Reshaping an antibody against a bacterial GIY-YIG protein

The target is a bacterial protein containing a GIY-YIG domain. The antibody's variable domains, VH and VL, meet it at a tyrosine-rich strand surface and the start of a neighbouring helix.

Target sequence: MNYVYILKCVDGTLYTGWTNNLEKRLKAHSSGKGAKYTRCRLPVELVYYEVYEDKISAMKREYEIKKLKRNEKLELIKK

Starting antibody: VH: QVQLVQSGAELKKPGSSVKVSCKASGYSLNDQIINWVKQAPGQGLEWIGRILSDFDFTHYNQDFKDKATLTVDKSTNTAYMELSSLRSEDTAVYYCARQSPHYLLDWGQGTLVTVSS VL: DIQMTQSPSTLSASVGDRVTITCKASENVGNRLSWYQQKPGKAPKLLIYGASKLHTGVPSRFSGSGSGTDFTLTISSLQPDDFATYYCGQIDNRDGTFGQGTKVEVK

Here is the predicted structure of the unmutated complex.
């Protein structure tokens, strides 16, 4: 399955990504082998996810979520 | 051949709790999403919540937020739902189901929980 | 919250009849609508996903149509095995909602 996810970083900032293997990707983030953004902001916590059958749908949704303002992302997380 | 096998029927008194198990066979619960569904006698299906197995990441129907707790034991490949502070209206058959992205594909056989005074 | 309304609640039919069940969503759900069959004492079984796609092993007399808010399940020629309760459902990225069910009974 294809996941779009949001991580909460140690500084309270939010990171959005997509993956076809959520466990492996989050382990990479937590070990400092994920993304440049999260590497300097450990620890990170999974706070939101969505699931899609195909890669294109997940990538489109990741792009949409990245454009949201912080308060809009927080509303997704709270729901 | 994917199967979800649930624990047997439970007879409980009001105020107690119950923990229903849902064991997966034919696949690992790793990166799987398990949903729980309530069906009261003679009633329809009501979504309780779901858990992303590897992270204990849960979403709950607001009506069940203070009633149900979802967990997964990866070592036994088993999902659990615990119902607390049982009342007569909690009497129902409870199903676990594996989510494909937008539908429930594999269903457990159901667990009858009866709460009687 | 998305609400799913099925019609009718109960339907009496004979073997060979064409049966139509509708489901209306309170919000646009695209094609992310599924149909389930449940017999007494049994777990629900998936029939249709993505509004119109038949699950493996489901007889071709079952079909689904619709998108957005209005969806239809059709049984082209009812068979004895089809007397059951049918539910529409929407499982989105955070939540799930089911219709109240349609019981298809022998006439």
């Amino acid at each position: 399955m294809n996941y779009v996810y949001i991580l909460k970083c140690v500084d309270g900032t939010l990171y959005t990504g997509w993956t076809n293997n959520l466990e492996k990707r989050l382990k990479a983030h937590s070990s400092g082998k994920g993304a440049k953004y999260t590497r300097c902001r450990l620890p990170v916590e999974l706070v939101y996810y969505e699931v899609y059958e195909d890669k294109i749908s997940a990538m489109k949704r990741e792009y949409e979520i990245k454009k949201l303002k912080r308060n809009e992302k927080l509303e997704l997380i709270k729901k | 051949q994917v199967q979800l096998v649930q624990s047997g029927a439970e007879l409980k008194k009001p105020g107690s709790s119950v923990k229903v198990s849902c064991k997966a066979s034919g696949y690992s619960l790793n990166d799987q999403i398990i949903n729980w569904v309530k069906q009261a006698p003679g009633q329809g299906l009501e979504w309780i919540g779901r858990i992303l197995s590897d992270f204990d990441f849960t979403h709950y129907n607001q009506d069940f937020k203070d009633k149900a707790t979802l967990t997964v034991d990866k070592s036994t490949n088993t999902a659990y739902m615990e119902l607390s502070s049982l009342r007569s209206e909690d009497t129902a058959v409870y199903y676990c189901a594996r989510q494909s992205p937008h539908y429930l594909l594999d269903w457990g056989q159901g667990t009858l929980v009866t709460v009687s005074s | 919250d998305i609400q799913m309304t099925q019609s009718p609640s109960t339907l009496s039919a004979s073997v060979g009849d064409r049966v139509t069940i509708t489901c209306k969503a309170s919000e646009n759900v695209g094609n992310r609508l599924s149909w389930y069959q449940q017999k007494p004492g049994k777990a629900p079984k998936l029939l249709i996903y993505g509004a119109s796609k038949l699950h493996t092993g489901v007889p071709s007399r079952f079909s689904g149509s619709g998108s957005g808010t209005d969806f239809t399940l059709t049984i082209s020629s009812l068979q004895p095995d089809d007397f059951a309760t049918y539910y529409c459902g929407q499982i989105d990225n955070r939540d799930g909602t089911f219709g109240q069910g349609t019981k298809v009974e022998v006439k």

All structures and binding effects here come from computation, not experiment. Numbering runs sequentially along each chain; antibody residues are marked VH or VL, and unmarked residues are the target's. Each design modifies the incumbent, the best design so far.

1. What does VH p.Arg50Leu + p.Asp54Ala do? VH Arg50 grazes Tyr49, while VH Asp54 lies against the similarly charged Glu23. Predicted binding is about the same, so the starting antibody remains the incumbent. The leucine also grazes Tyr49, and the alanine touches Glu23 without repulsion, but VH His59 loses Tyr49, possibly offsetting that relief.

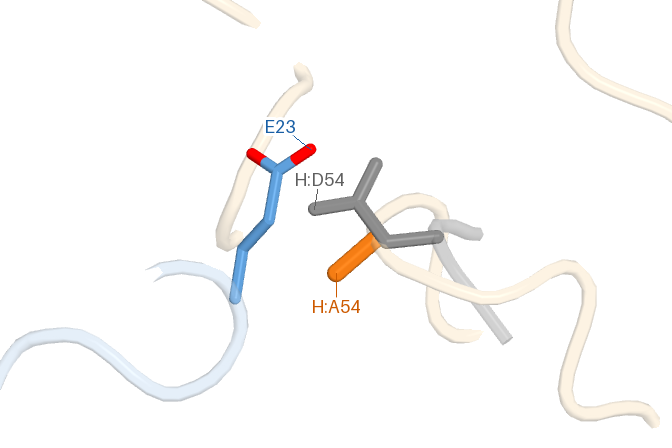
VH p.Asp54Ala beside Glu23, with the old side chain gray, the new one orange and the target blue. Each close-up shows one of several predicted models, with close polar atoms joined by dashes; the text goes by what most predictions agree on, which may be fewer bonds.

2. How about VH p.Asp31Asn + p.Asp54Ala? Both aspartates sit near Glu23, and VH Asp31 hydrogen-bonds to Tyr3 and the Glu23 backbone. Predicted binding is stronger, and both substitutions enter the incumbent. VH Asn31 keeps those bonds and adds others to Asn21 and the Leu22 backbone, while VH Ala54 still touches Glu23. Less repulsion and more hydrogen bonding probably both contribute.

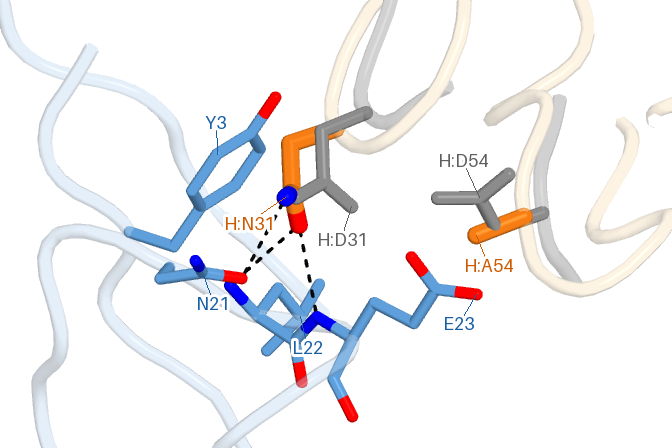
VH p.Asp31Asn + p.Asp54Ala with Tyr3, Asn21, Leu22 and Glu23.

3. What follows from VH p.Arg50Leu + p.Phe55Trp? VH Arg50 skims Tyr49, and VH Phe55 rests on Leu22, Glu23, Leu26 and Leu46. Predicted binding holds level, and the incumbent stays. The larger ring exchanges Leu22 and Glu23 for Val44 and Glu45, apparently an even trade.

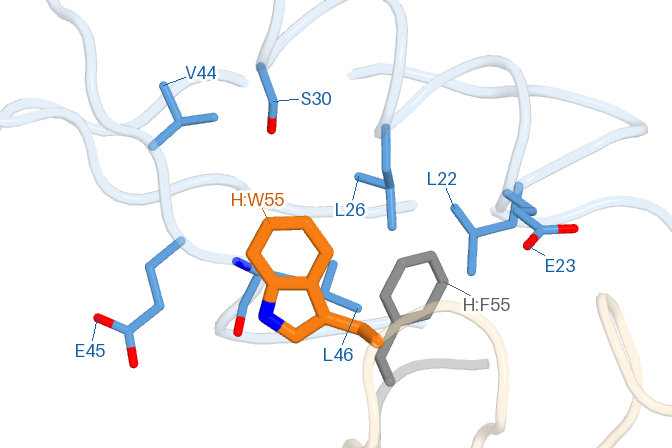
VH p.Phe55Trp among Leu22, Glu23, Leu26, Val44, Glu45 and Leu46.

4. How does VH p.Ile33Val + VL p.Arg94His fare? VH Ile33 covers Tyr49 and Val51; VL Arg94 lies along Lys79, hydrogen-bonding to its backbone and that of Leu76. The pair is dropped, with weaker predicted binding. The shorter valine misses Val51, the histidine swaps the backbone bonds for one to Tyr48, and a salt bridge from VH Lys74 to Glu23 disappears. Any of these could matter.

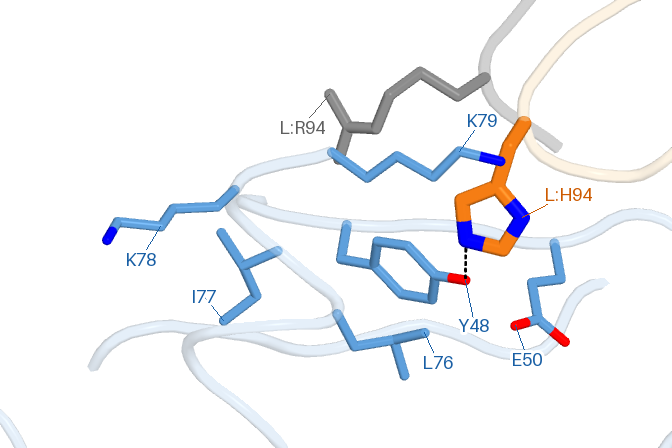
VL p.Arg94His near Tyr48, Leu76 and Lys79.

5. And VH p.Ile33Val + VL p.Asn93Ser? VH Ile33 spans Tyr49 and Val51, while VL Asn93 touches Glu50 and hydrogen-bonds to the Val51 backbone. Predicted binding is weaker than the incumbent's. The valine keeps only Tyr49 and the serine only Glu50, so losing two holds on Val51 is the likely cost.

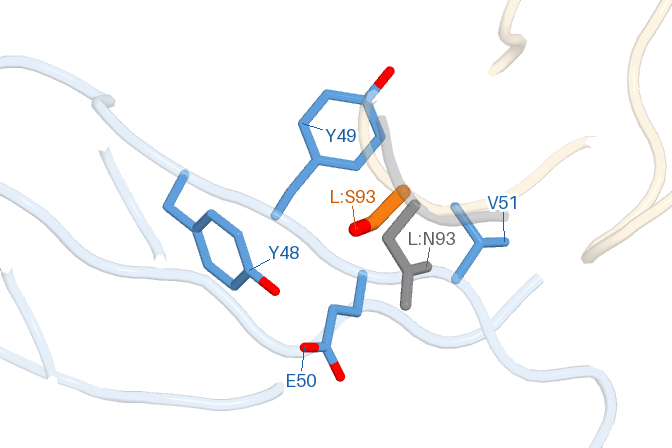
VL p.Asn93Ser beside Glu50 and Val51.

6. What changes with VH p.Gln32Glu + VL p.Arg94Phe? VH Gln32 brushes Met1 and Tyr3, and VL Arg94 bonds to the backbone at Leu76 and Lys79. Predicted binding hardly moves, leaving the incumbent in place. The glutamate stays peripheral, and the phenylalanine lies against Tyr48 and Lys79, perhaps replacing hydrogen bonds with comparable packing.

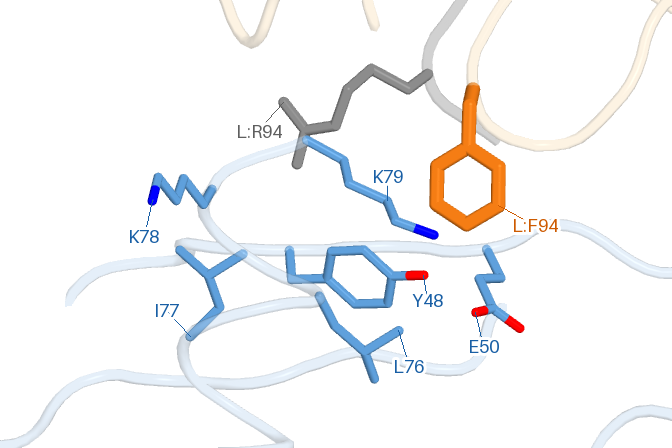
VL p.Arg94Phe near Tyr48, Leu76 and Lys79.

7. Does VH p.Phe55Met + VL p.Tyr49Phe make a difference? VH Phe55 contacts Leu22, Glu23, Leu26 and Leu46; VL Tyr49 has no lasting target contact. Predicted binding is similar, and neither is kept. The methionine retains all but Leu22, and VL Phe49 remains uninvolved, suggesting that VH position 55 needs no aromatic ring.

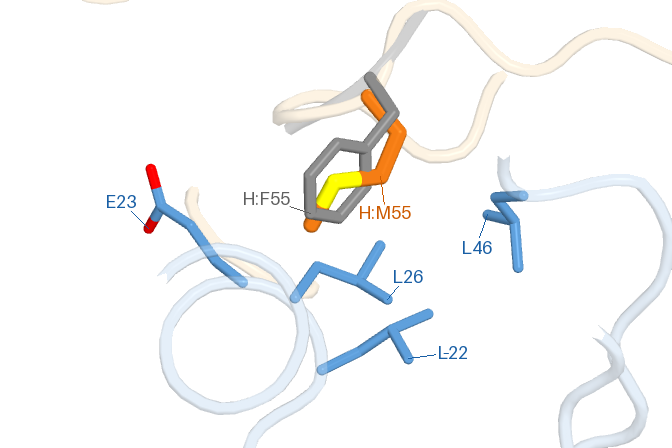
VH p.Phe55Met with Leu22, Glu23, Leu26 and Leu46.

8. Where does VH p.Asn31Asp + VL p.Tyr49Gln lead? VH Asn31 hydrogen-bonds to Tyr3, Asn21, Leu22 and Glu23, whereas VL Tyr49 makes no stable contact. The incumbent stands, with predicted binding roughly unchanged. The aspartate loses that network and the glutamine only grazes Glu53. A new bond from VH His102 to the Val51 backbone may compensate, but the contacts do not clearly explain the tie.

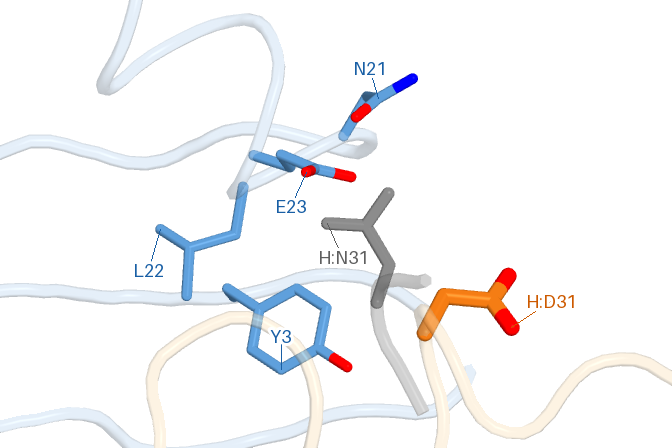
VH p.Asn31Asp near Tyr3, Asn21, Leu22 and Glu23.

9. What comes of VH p.Arg50Lys + p.Tyr103Leu? The original side chains just reach Tyr49 and Glu53, respectively. Predicted binding stays much the same, as does the incumbent. The lysine still skims Tyr49 and the leucine finds no regular partner; such marginal contacts probably contribute little.

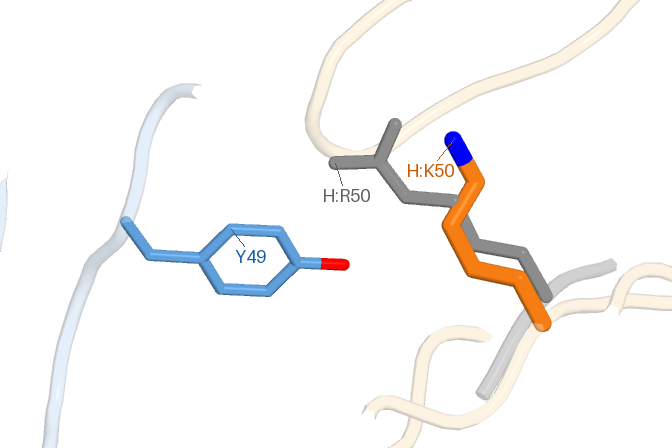
VH p.Arg50Lys beside Tyr49.

10. What about VH p.Asn30Thr + p.Phe55Ala? VH Asn30 hydrogen-bonds to Glu23, and VH Phe55 leans on Leu22, Glu23, Leu26 and Leu46. Predicted binding is much stronger, making this the incumbent. The threonine touches Glu23 without the bond, and VH Ala55 keeps only Leu46, while VH Ala54 gains Leu22 and VH Lys74 settles against Glu23. Removing the ring may let the antibody sit closer to the helix, though neither substitution is tested alone.

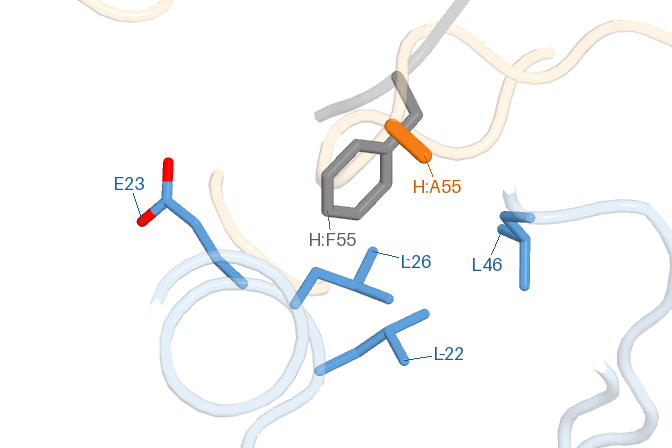
VH p.Phe55Ala with Leu22, Glu23, Leu26 and Leu46.

11. How does the interface take VH p.Asn31Thr + p.Ala54Leu? VH Asn31 holds its hydrogen-bond network, and VH Ala54 touches Leu22 and Glu23. Far weaker predicted binding rules the pair out. The threonine loses the network; the leucine keeps the alanine's partners, but VH Leu52 loses Tyr3 and Leu22. Since design 8 tolerates losing the network, added bulk at VH position 54 may share the blame.

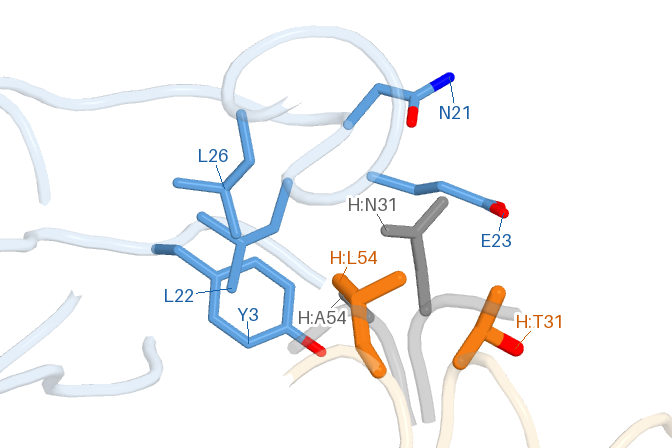
VH p.Asn31Thr + p.Ala54Leu near Tyr3, Asn21, Leu22 and Glu23.

12. What happens with VH p.Thr30Ser + p.Phe57Met? VH Thr30 touches Glu23, and VH Phe57 covers Leu46, Val47 and Tyr49. Predicted binding is comparable, so the incumbent carries on. The serine hydrogen-bonds to Glu23 and the methionine covers the same three residues, suggesting a flexible hydrophobic side chain can replace the ring.

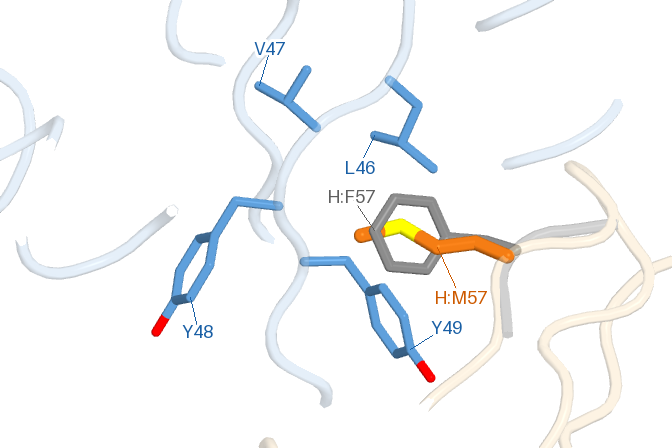
VH p.Phe57Met against Leu46, Val47 and Tyr49.

13. What is the effect of VH p.Leu52Val + VL p.Arg94Asp? VH Leu52 bridges Tyr3, Leu22 and Tyr49, and VL Arg94 bonds to the Lys79 backbone. Predicted binding weakens, and both are discarded. The valine reaches only Tyr49, while the aspartate touches Lys79 without the bond. Phenylalanine also lacks that bond in design 6, so lost hydrophobic reach or the new negative charge seems the likelier cause.

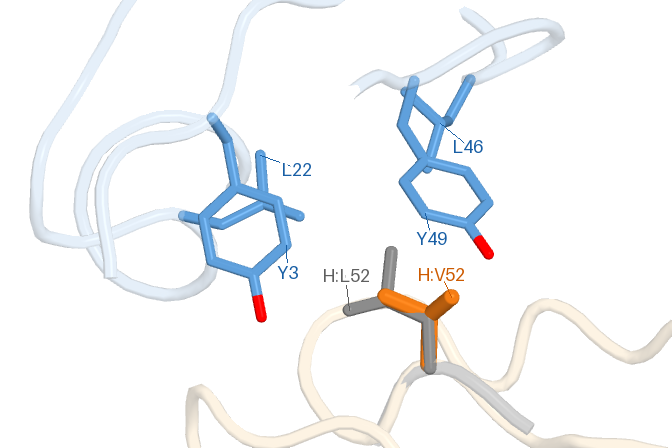
VH p.Leu52Val with Tyr3, Leu22 and Tyr49.

14. How does VH p.Ile33Val + p.Phe57Met compare? VH Ile33 now touches Tyr3, Tyr49 and Val51, and VH Phe57 lies on Leu46, Val47 and Tyr49. The incumbent holds, as predicted binding is weaker. The methionine preserves its contacts, but the valine keeps only Tyr49. With methionine tolerated in design 12, the shortened VH side chain at 33 is the main suspect.

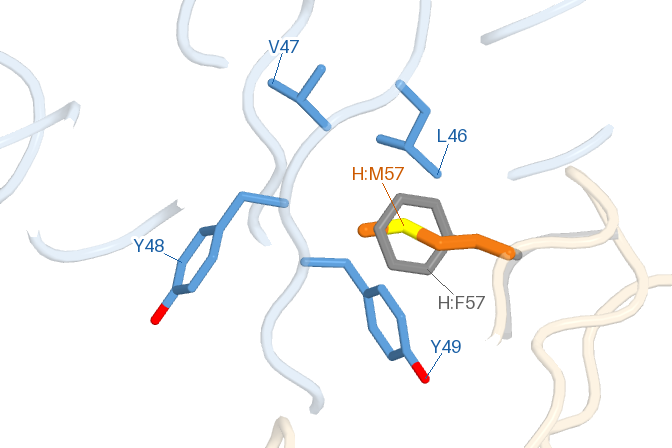
VH p.Phe57Met beside Leu46, Val47 and Tyr49.

15. What results from VH p.Asn31Trp + VL p.Arg94Asp? VH Asn31 bonds to Tyr3 and Asn21 through Glu23, and VL Arg94 to Lys79. Predicted binding is much weaker, and neither is adopted. The complex cannot be modelled reliably, so the new contacts are unknown; tryptophan may simply be too large for the asparagine's niche.

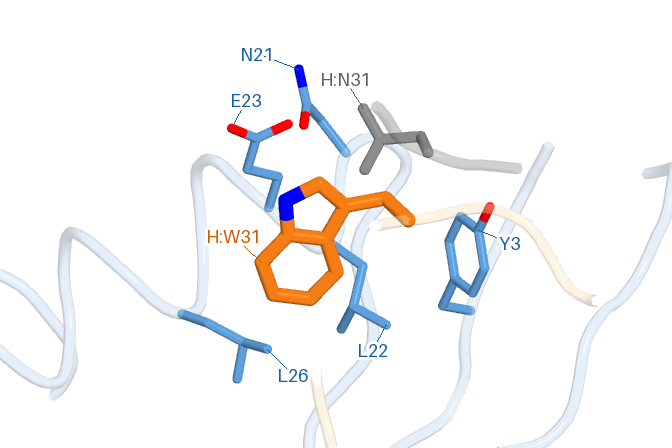
VH p.Asn31Trp with Tyr3, Asn21, Leu22 and Glu23.

Design 10 is the best overall, carrying VH p.Asn30Thr + p.Asp31Asn + p.Asp54Ala + p.Phe55Ala. Its predicted binding is far stronger than the starting antibody's, with moderate confidence in the modelled interface.

Final antibody: VH: QVQLVQSGAELKKPGSSVKVSCKASGYSLTNQIINWVKQAPGQGLEWIGRILSAADFTHYNQDFKDKATLTVDKSTNTAYMELSSLRSEDTAVYYCARQSPHYLLDWGQGTLVTVSS VL: DIQMTQSPSTLSASVGDRVTITCKASENVGNRLSWYQQKPGKAPKLLIYGASKLHTGVPSRFSGSGSGTDFTLTISSLQPDDFATYYCGQIDNRDGTFGQGTKVEVK

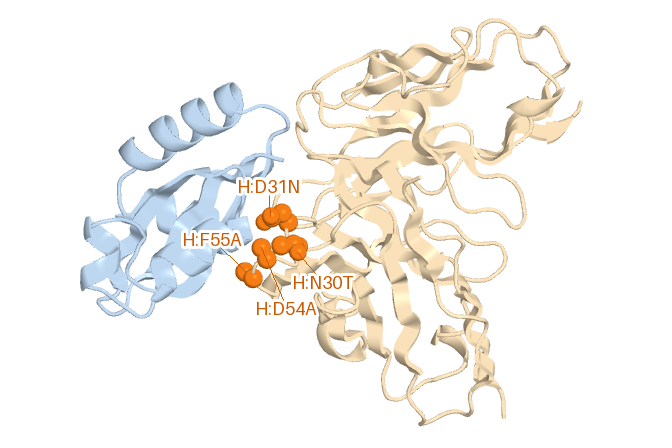
The final complex, with the target pale blue, the antibody pale orange and the substituted side chains as orange spheres.

On the target's strands, the predictions favor hydrophobic side chains with enough reach: VH Ile33 and VH Leu52 across Tyr3, Tyr49, Val51 and nearby Leu22, and phenylalanine or methionine at VH 57 over Leu46 and Val47. VH Pro101, VL Asn93 and VL Arg94 extend the interface to Glu53, Glu50 and Lys79.

Near the helix, they favor compact, uncharged residues: threonine or serine at VH 30, hydrogen-bonding asparagine at VH 31, and alanine at VH 54 and 55, with VH Lys74 pairing with Glu23. Because every substitution comes paired, the cautions are tentative: avoid clustering acidic residues around Glu23, adding bulk at VH 31 or 54, shortening VH 33 or 52, and placing aspartate at VL 94.